The target is a thioredoxin-like fold domain-containing protein from a Thorarchaeota archaeon.

Target sequence: MDKKVKVTVFLPVGVCGCSQTGFLQRVYMAVQKHSDIVEYDEASADSEAAKKAGVSYRGVLVGSRLLQANPTVQMIEEAILAEAEQMRKR

Starting minibinder: GPFKFFSEKEEKKIAKEVKKEFKKAAKKIKKKDPDISAKELWNRSANIAEKSAAKNLGGLVVKKKSPLVRLALRLMVYKAIEYIGPEDLLKLLQ

Folding the sequences together gives this model.
Amino acid sequence: MDKKVKVTVFLPVGVCGCSQTGFLQRVYMAVQKHSDIVEYDEASADSEAAKKAGVSYRGVLVGSRLLQANPTVQMIEEAILAEAEQMRKR
Amino acid sequence: GPFKFFSEKEEKKIAKEVKKEFKKAAKKIKKKDPDISAKELWNRSANIAEKSAAKNLGGLVVKKKSPLVRLALRLMVYKAIEYIGPEDLLKLLQ
Repeated sequence: MDKKVKVTVFLPVGVCGCSQTGFLQRVYMAVQKHSDIVEYDEASADSEAAKKAGVSYRGVLVGSRLLQANPTVQMIEEAILAEAEQMRKR
Repeated sequence: GPFKFFSEKEEKKIAKEVKKEFKKAAKKIKKKDPDISAKELWNRSANIAEKSAAKNLGGLVVKKKSPLVRLALRLMVYKAIEYIGPEDLLKLLQ
């Protein structure tokens, strides 16, 4: 079915992505646990999508929920599950 | 490997490709800017190597159109870059 939770990662431009390894590993761990219900995407922090989401450096957008700074695996996972629950009610 | 998408042979290929592209970029930058600091050389070379190595390694994920496989490759490339410190990069140029 097409009822997948959209998870978009925004990454900064002009720096080596290797400085983002810990952040991306946490995203990977959360998404992997729920891979059957997640549609994963990436965008730059200077994209139009980042502007619309209010991201200036780095973030994870789960549906309409923006997680900034350094979200934990649990925070990302909870956002995915919360969005999935809301989608079931729609 | 840490993400179970790549064999040990593929993981070695990733590390080798990153090291190759890192050295290539560092040589070009050092030639144009001989007085560049080790830290700045590392930063500029790493940025180039990240993109060129990921492009060259794209074939490892072609048949696996899973968003997780591409993320796993990206993480492995980043970890390979982080393994090579500024002083190690300078040694590669010798």

Every structure and outcome here comes from computer prediction, and none from an experiment.

The first candidate swaps glutamate 82 to aspartate in binder helix 4, where Glu82 hydrogen-bonds to the target's Thr21. The swap appears inconsequential for predicted binding, and the starting design remains the template. Asp82 makes no steady contact, so the original bond may be worth little.

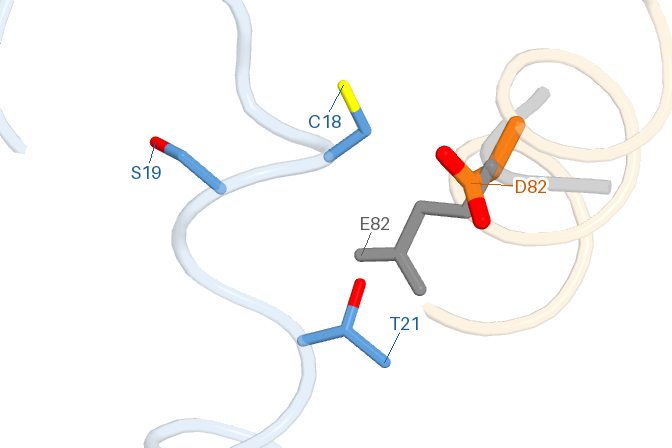
Glutamate 82 to aspartate, with the old side chain gray, the new one orange, and target Cys18, Ser19 and Thr21 blue. In every panel, a dashed line is a polar contact in that particular model; some don't hold up in repeat predictions, and the text doesn't count them.

Binder Phe3, in a loop, rests on the target's Tyr28. Following phenylalanine 3 to alanine, the binder is expected to bind about as tightly as the template, which stays. Ala3 loses the contact, but the backbone of binder Gly1 bonds to Tyr28, perhaps compensating.

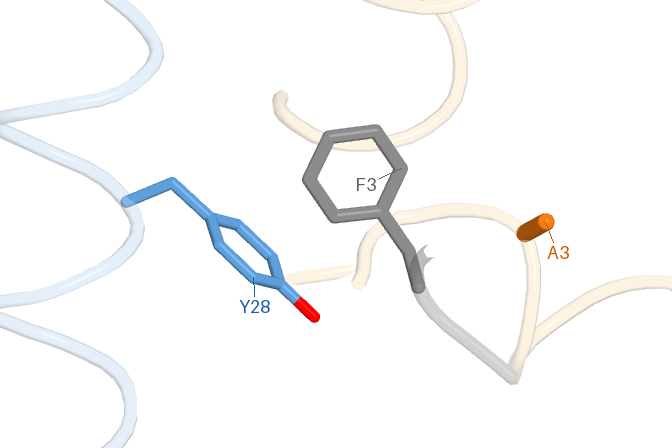
Phenylalanine 3 to alanine, beside target Tyr28.

Let's talk about leucine 71 to histidine. In binder helix 4, Leu71 lies against target Leu24, Tyr28 and Tyr40. The swap hurts predicted binding. No reliable pose emerges, probably because a polar ring suits this hydrophobic patch poorly.

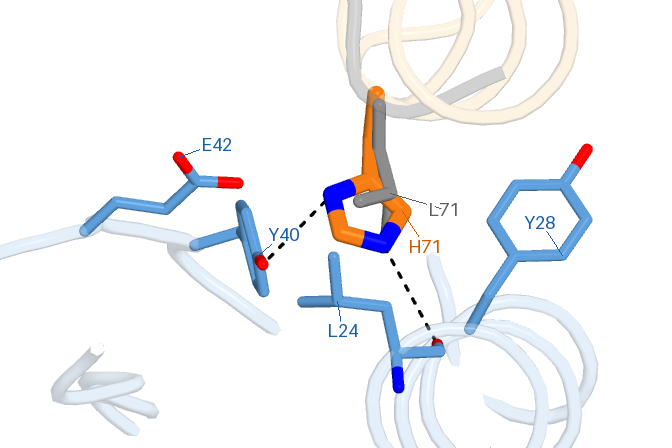
Leucine 71 to histidine, with target Leu24, Tyr28, Tyr40 and Glu42.

The next swap, glutamate 82 to leucine, removes the binder carboxylate that bonds to target Thr21. It appears beneficial to predicted binding, and this candidate becomes the template. Leu82 settles against target Cys18, suggesting that nonpolar contact is worth more here than the hydrogen bond.

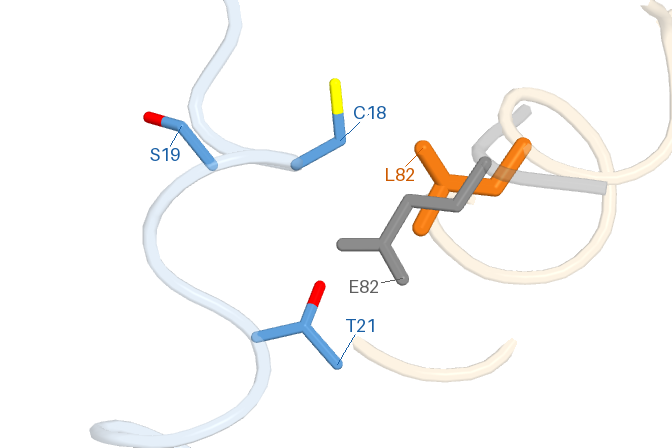
Glutamate 82 to leucine, near target Cys18, Ser19 and Thr21.

Binder Leu75, in helix 4, touches the target's helix at Thr21, Leu24 and Gln25. Following leucine 75 to alanine, the binder is predicted to bind far less tightly. The model cannot place it with confidence; a methyl group likely leaves a hollow in the middle of the interface.

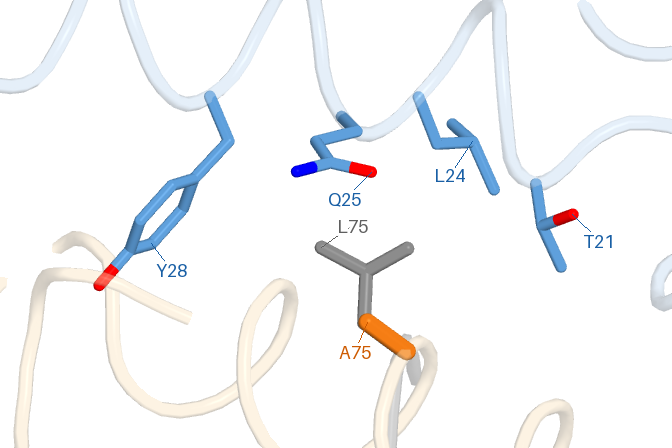
Leucine 75 to alanine, facing target Thr21, Leu24, Gln25 and Tyr28.

Consider leucine 68 to valine, early in binder helix 4, where Leu68 meets target Tyr28, Val31 and Gln32. It hurts computed binding. Val68 keeps the first two contacts but loses Gln32, so it is probably a little too short.

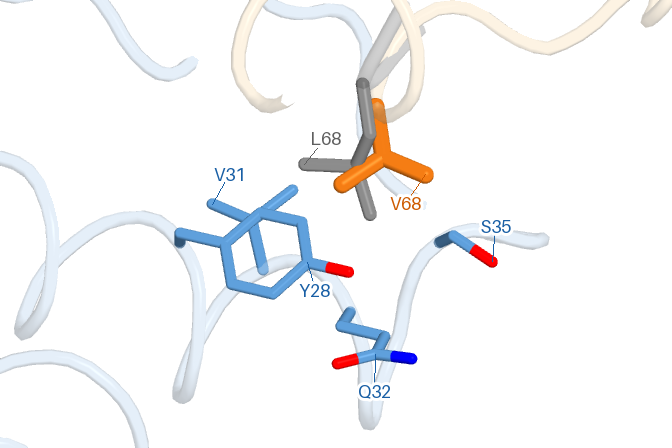
Leucine 68 to valine, with target Tyr28, Val31, Gln32 and Ser35.

Leucine 68 to lysine replaces the same binder side chain against target Tyr28, Val31 and Gln32. It appears very detrimental to predicted binding. The pose becomes uncertain, plausibly because burying a charge on this largely nonpolar surface is costly.

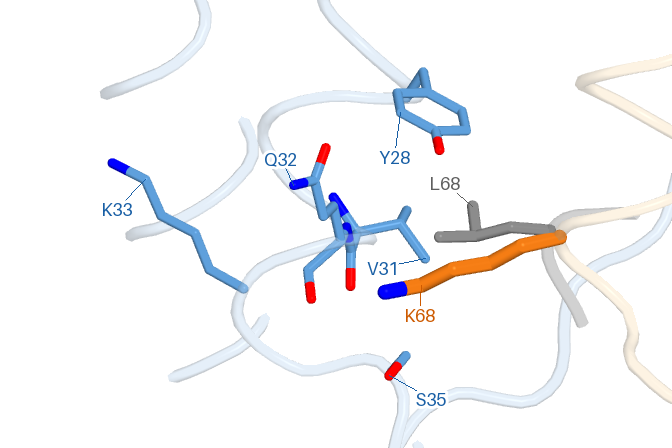
Leucine 68 to lysine, laid onto the earlier pose near target Tyr28, Val31, Gln32 and Ser35.

Binder Ser66, in the loop before helix 4, has no steady target contact. Following serine 66 to asparagine, the binder is expected to bind more tightly, making this the new template. Asn66 also stays clear of the target, but the pose shifts. The backbone of binder Lys4 bonds to target Tyr28, and binder Trp42 gains target Cys16 and Gly17, while binder Ala46 and Glu50 leave Cys16. The benefit seems indirect, and the contacts do not explain what drives the shift.

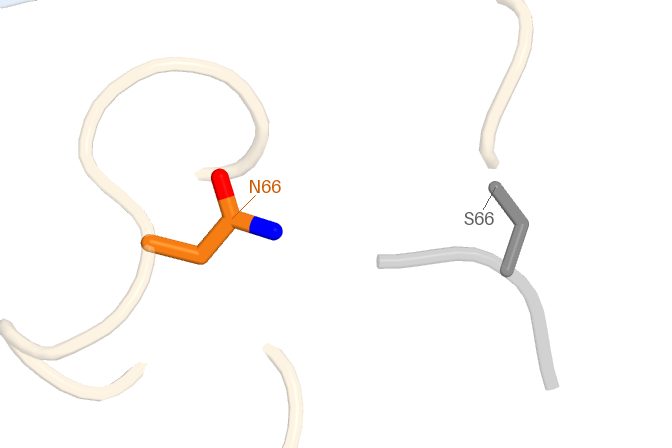
Serine 66 to asparagine, with the old binder laid onto the new pose and no target residue close enough to draw.

Let's talk about tyrosine 78 to asparagine. In binder helix 4, Tyr78 covers target Gly17 and Thr21. The swap hurts predicted binding badly. Asn78 bonds to the Gly17 backbone and touches target Cys18, but the pose moves, and those recent contacts of binder Lys4 and Trp42 disappear. A small amide probably cannot replace the broad ring.

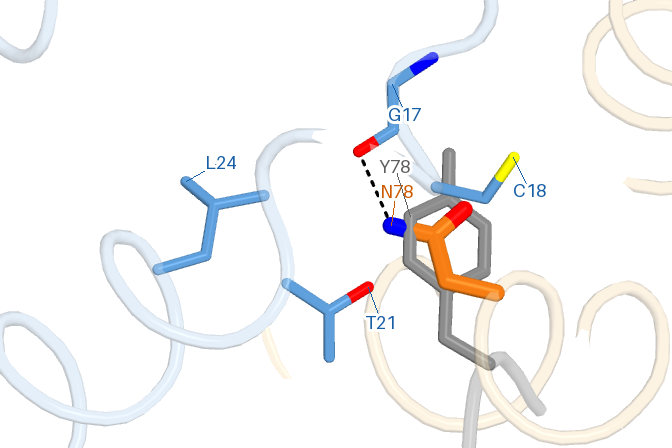
Tyrosine 78 to asparagine, with target Gly17, Cys18, Thr21 and Leu24.

Arginine 74 to alanine removes a salt bridge from binder helix 4 to the target's Glu42. It appears strongly detrimental to modelled binding. No dependable pose is found, suggesting that the charge pair helps hold the helix in place.

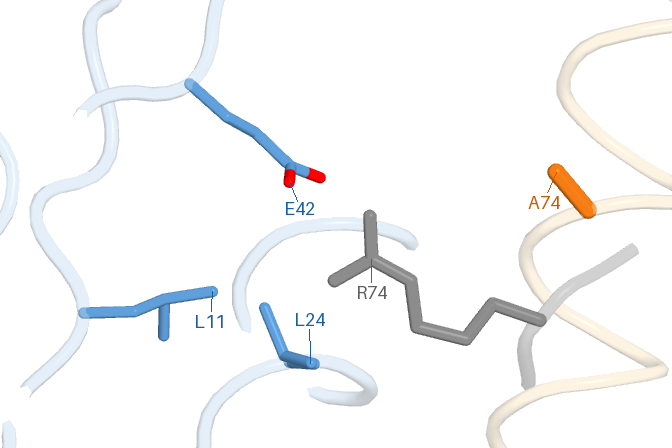
Arginine 74 to alanine, laid onto the earlier pose near target Leu11, Leu24 and Glu42.

The next candidate returns to binder Tyr78, over target Gly17 and Thr21. Following tyrosine 78 to glutamine, the binder is predicted to bind less tightly. Gln78 hydrogen-bonds to both Thr21 and the Gly17 backbone, yet binder Trp42 again leaves target Cys16 and Gly17. The added bonds apparently do not repay the loss of tyrosine's shape.

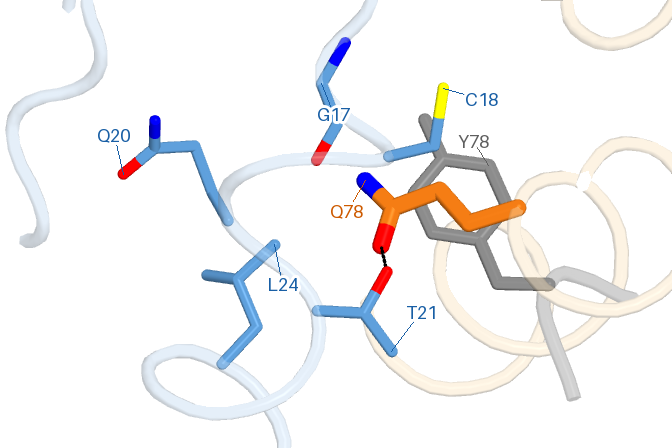
Tyrosine 78 to glutamine, with target Gly17, Cys18, Thr21 and Leu24.

Now take tryptophan 42 to tyrosine. From binder helix 2, Trp42 spans target Cys16, Gly17 and Cys18. The swap greatly hurts predicted binding. Tyr42 has no lasting contact, and neighboring binder Asn43 loses target Val15 and Cys16. The larger indole is likely needed to cover this stretch.

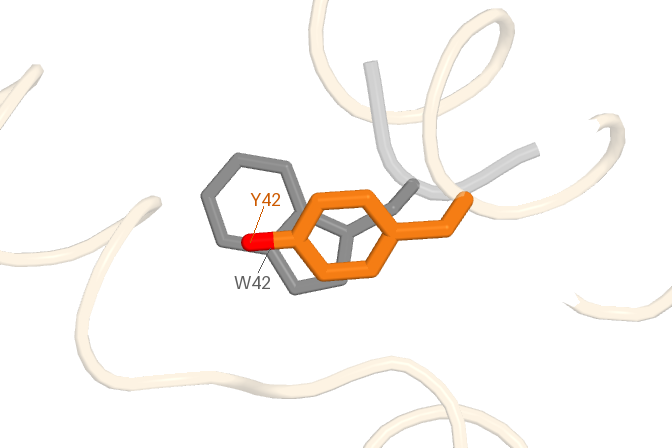
Tryptophan 42 to tyrosine, with the old binder laid onto the new pose and no target residue close enough to draw.

Tyrosine 78 to phenylalanine takes only the hydroxyl from the binder ring lying on target Gly17 and Thr21. It appears very detrimental to computed binding. Phe78 touches target Gly17, Cys18 and Leu24 in a shifted pose, without Thr21. A ring alone seems insufficient, though no hydrogen bond from the hydroxyl is seen to explain why.

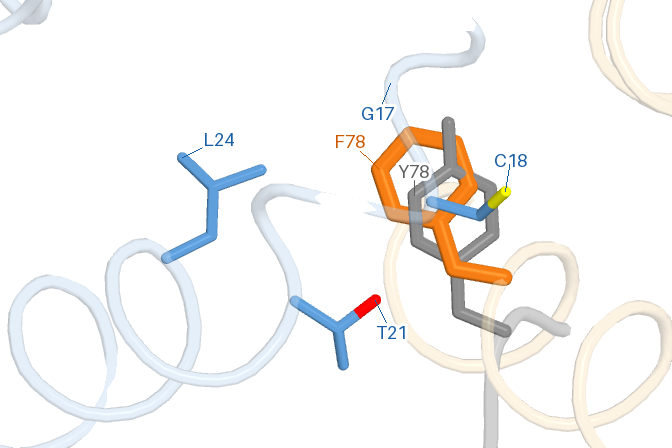
Tyrosine 78 to phenylalanine, with target Gly17, Cys18, Thr21 and Leu24.

In the current template, binder Leu68 sits among target Tyr28, Val31 and Tyr40. Following leucine 68 to tyrosine, the binder is expected to bind much less tightly. Its placement is no longer trustworthy, probably because the ring is too bulky for this space.

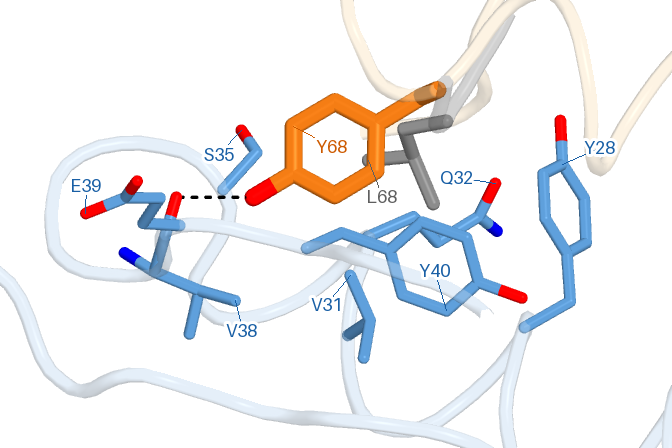
Leucine 68 to tyrosine, among target Tyr28, Val31, Gln32, Ser35 and Tyr40.

Let's talk about leucine 82 to glutamine, where the binder's leucine now touches target Cys18 and Thr21. It hurts predicted binding severely. Gln82 bonds to Thr21 and the Cys18 backbone, but binder Trp42 loses target Cys16 and Gly17. As with the acidic residues here, a polar group seems less useful than a hydrophobic one.

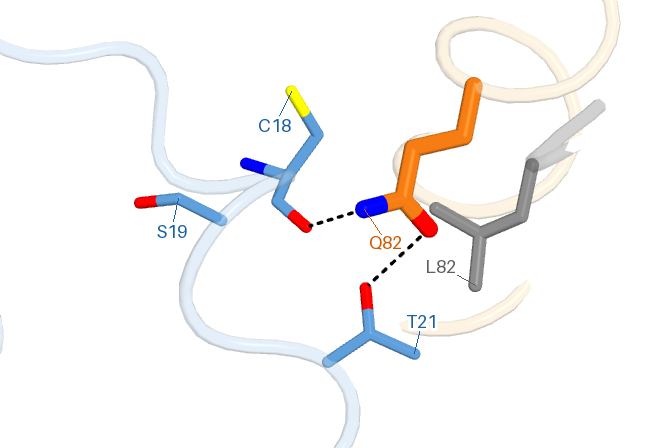
Leucine 82 to glutamine, near target Cys18, Ser19 and Thr21.

Lysine 79 to arginine alters a residue of binder helix 4 that only grazes target Gln25. It appears detrimental to predicted binding. Arg79 finds no steady partner, and the pose shifts, costing contacts at binder Lys4 and Trp42. So slight an original contact does not account for the result.

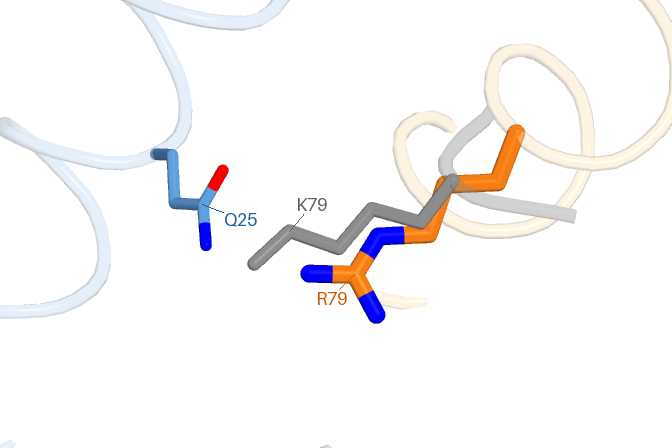
Lysine 79 to arginine, beside target Gln25.

Another candidate changes binder Tyr78, on target Gly17 and Thr21. Following tyrosine 78 to glutamate, the binder is predicted to bind far less tightly. Glu78 bonds to Thr21 and touches Gly17 and Cys18, while binder Trp42 again loses Cys16 and Gly17. Lacking the ring and bringing a charge to an uncharged patch may explain why it fares worse than glutamine.

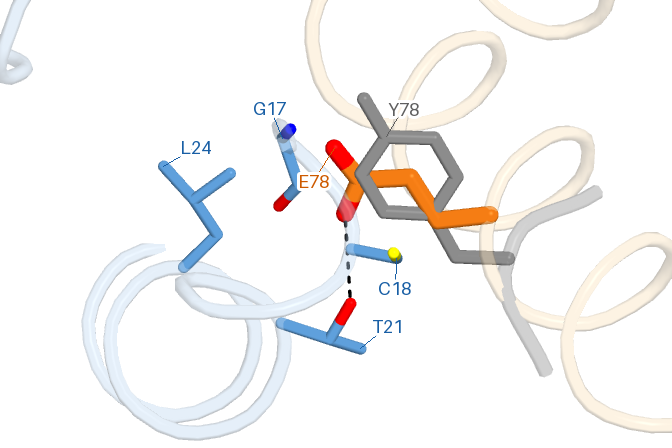
Tyrosine 78 to glutamate, with target Gly17, Cys18, Thr21 and Leu24.

Consider leucine 75 to phenylalanine, with binder Leu75 now against target Leu24, Gln25 and Tyr28. It hurts modelled binding greatly. Phe75 touches only target Thr21 and Gln25, while binder Leu68 loses Tyr28 and Leu71 loses Leu24. The ring may wedge the helices apart; together with alanine, it suggests a narrow tolerance for size.

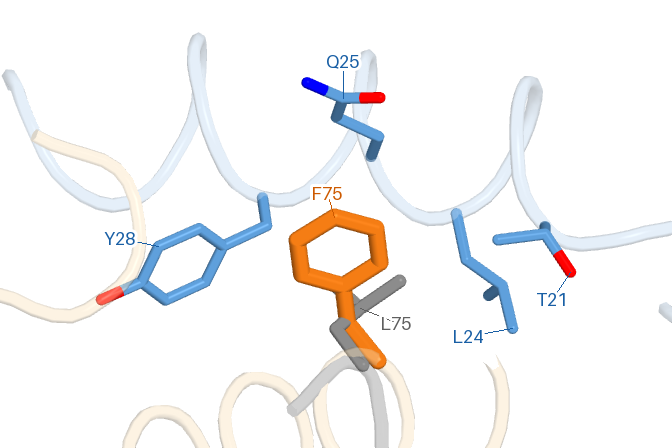
Leucine 75 to phenylalanine, facing target Thr21, Leu24, Gln25 and Tyr28.

Leucine 68 to isoleucine reshapes the binder side chain touching target Tyr28, Val31 and Tyr40. It appears beneficial to predicted binding, and this candidate becomes the template. Ile68 keeps all three contacts and adds target Gln32 and Ser35, while binder Lys4 also rests against Gln32. The same volume, branched differently, seems to fill the site better, with a reach that valine lacks.

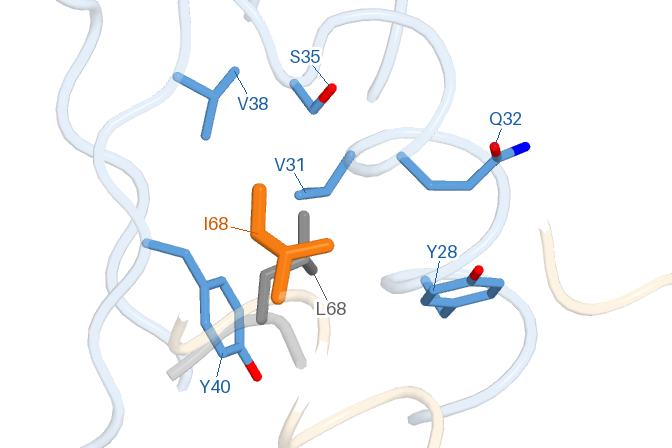
Leucine 68 to isoleucine, among target Tyr28, Val31, Gln32, Ser35 and Tyr40.

This last template is the best design overall, carrying glutamate 82 to leucine, serine 66 to asparagine and leucine 68 to isoleucine. Its modelled interface is confident, and it is predicted to bind far better than the starting design.

Final sequence: GPFKFFSEKEEKKIAKEVKKEFKKAAKKIKKKDPDISAKELWNRSANIAEKSAAKNLGGLVVKKKNPIVRLALRLMVYKAILYIGPEDLLKLLQ

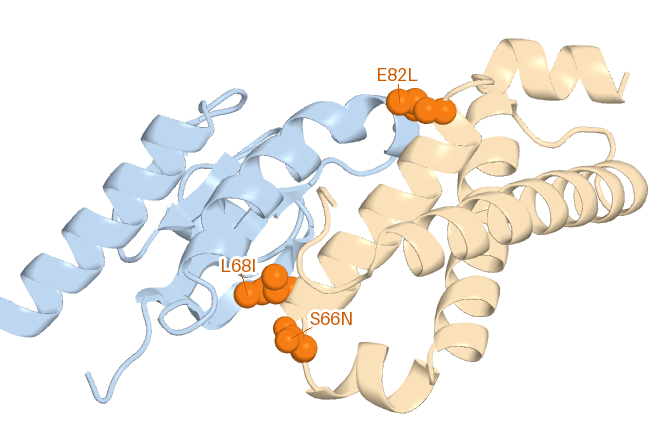
The final complex, with the target pale blue, the binder pale orange and the side chains changed from the start as orange spheres.

The predictions favor a binder helix that lays medium-sized aliphatic side chains along the target's Leu24, Tyr28, Val31 and Tyr40: isoleucine at binder position 68 and leucines at 71 and 75. Beside them, binder Arg74 pairs with target Glu42. Around target Cys16, Gly17, Cys18 and Thr21, they favor tryptophan at binder position 42, tyrosine with its hydroxyl at 78, and leucine at 82. At the binder's margins, asparagine is preferred to serine at 66 and lysine to arginine at 79, while Phe3 seems dispensable.

They disfavor shrinking binder positions 68 and 75 or crowding them with rings, putting polar groups at 68 or 71, and removing Arg74. They also argue against trading Tyr78 or Leu82 for hydrogen bonds, since on this surface a close fit appears to count for more.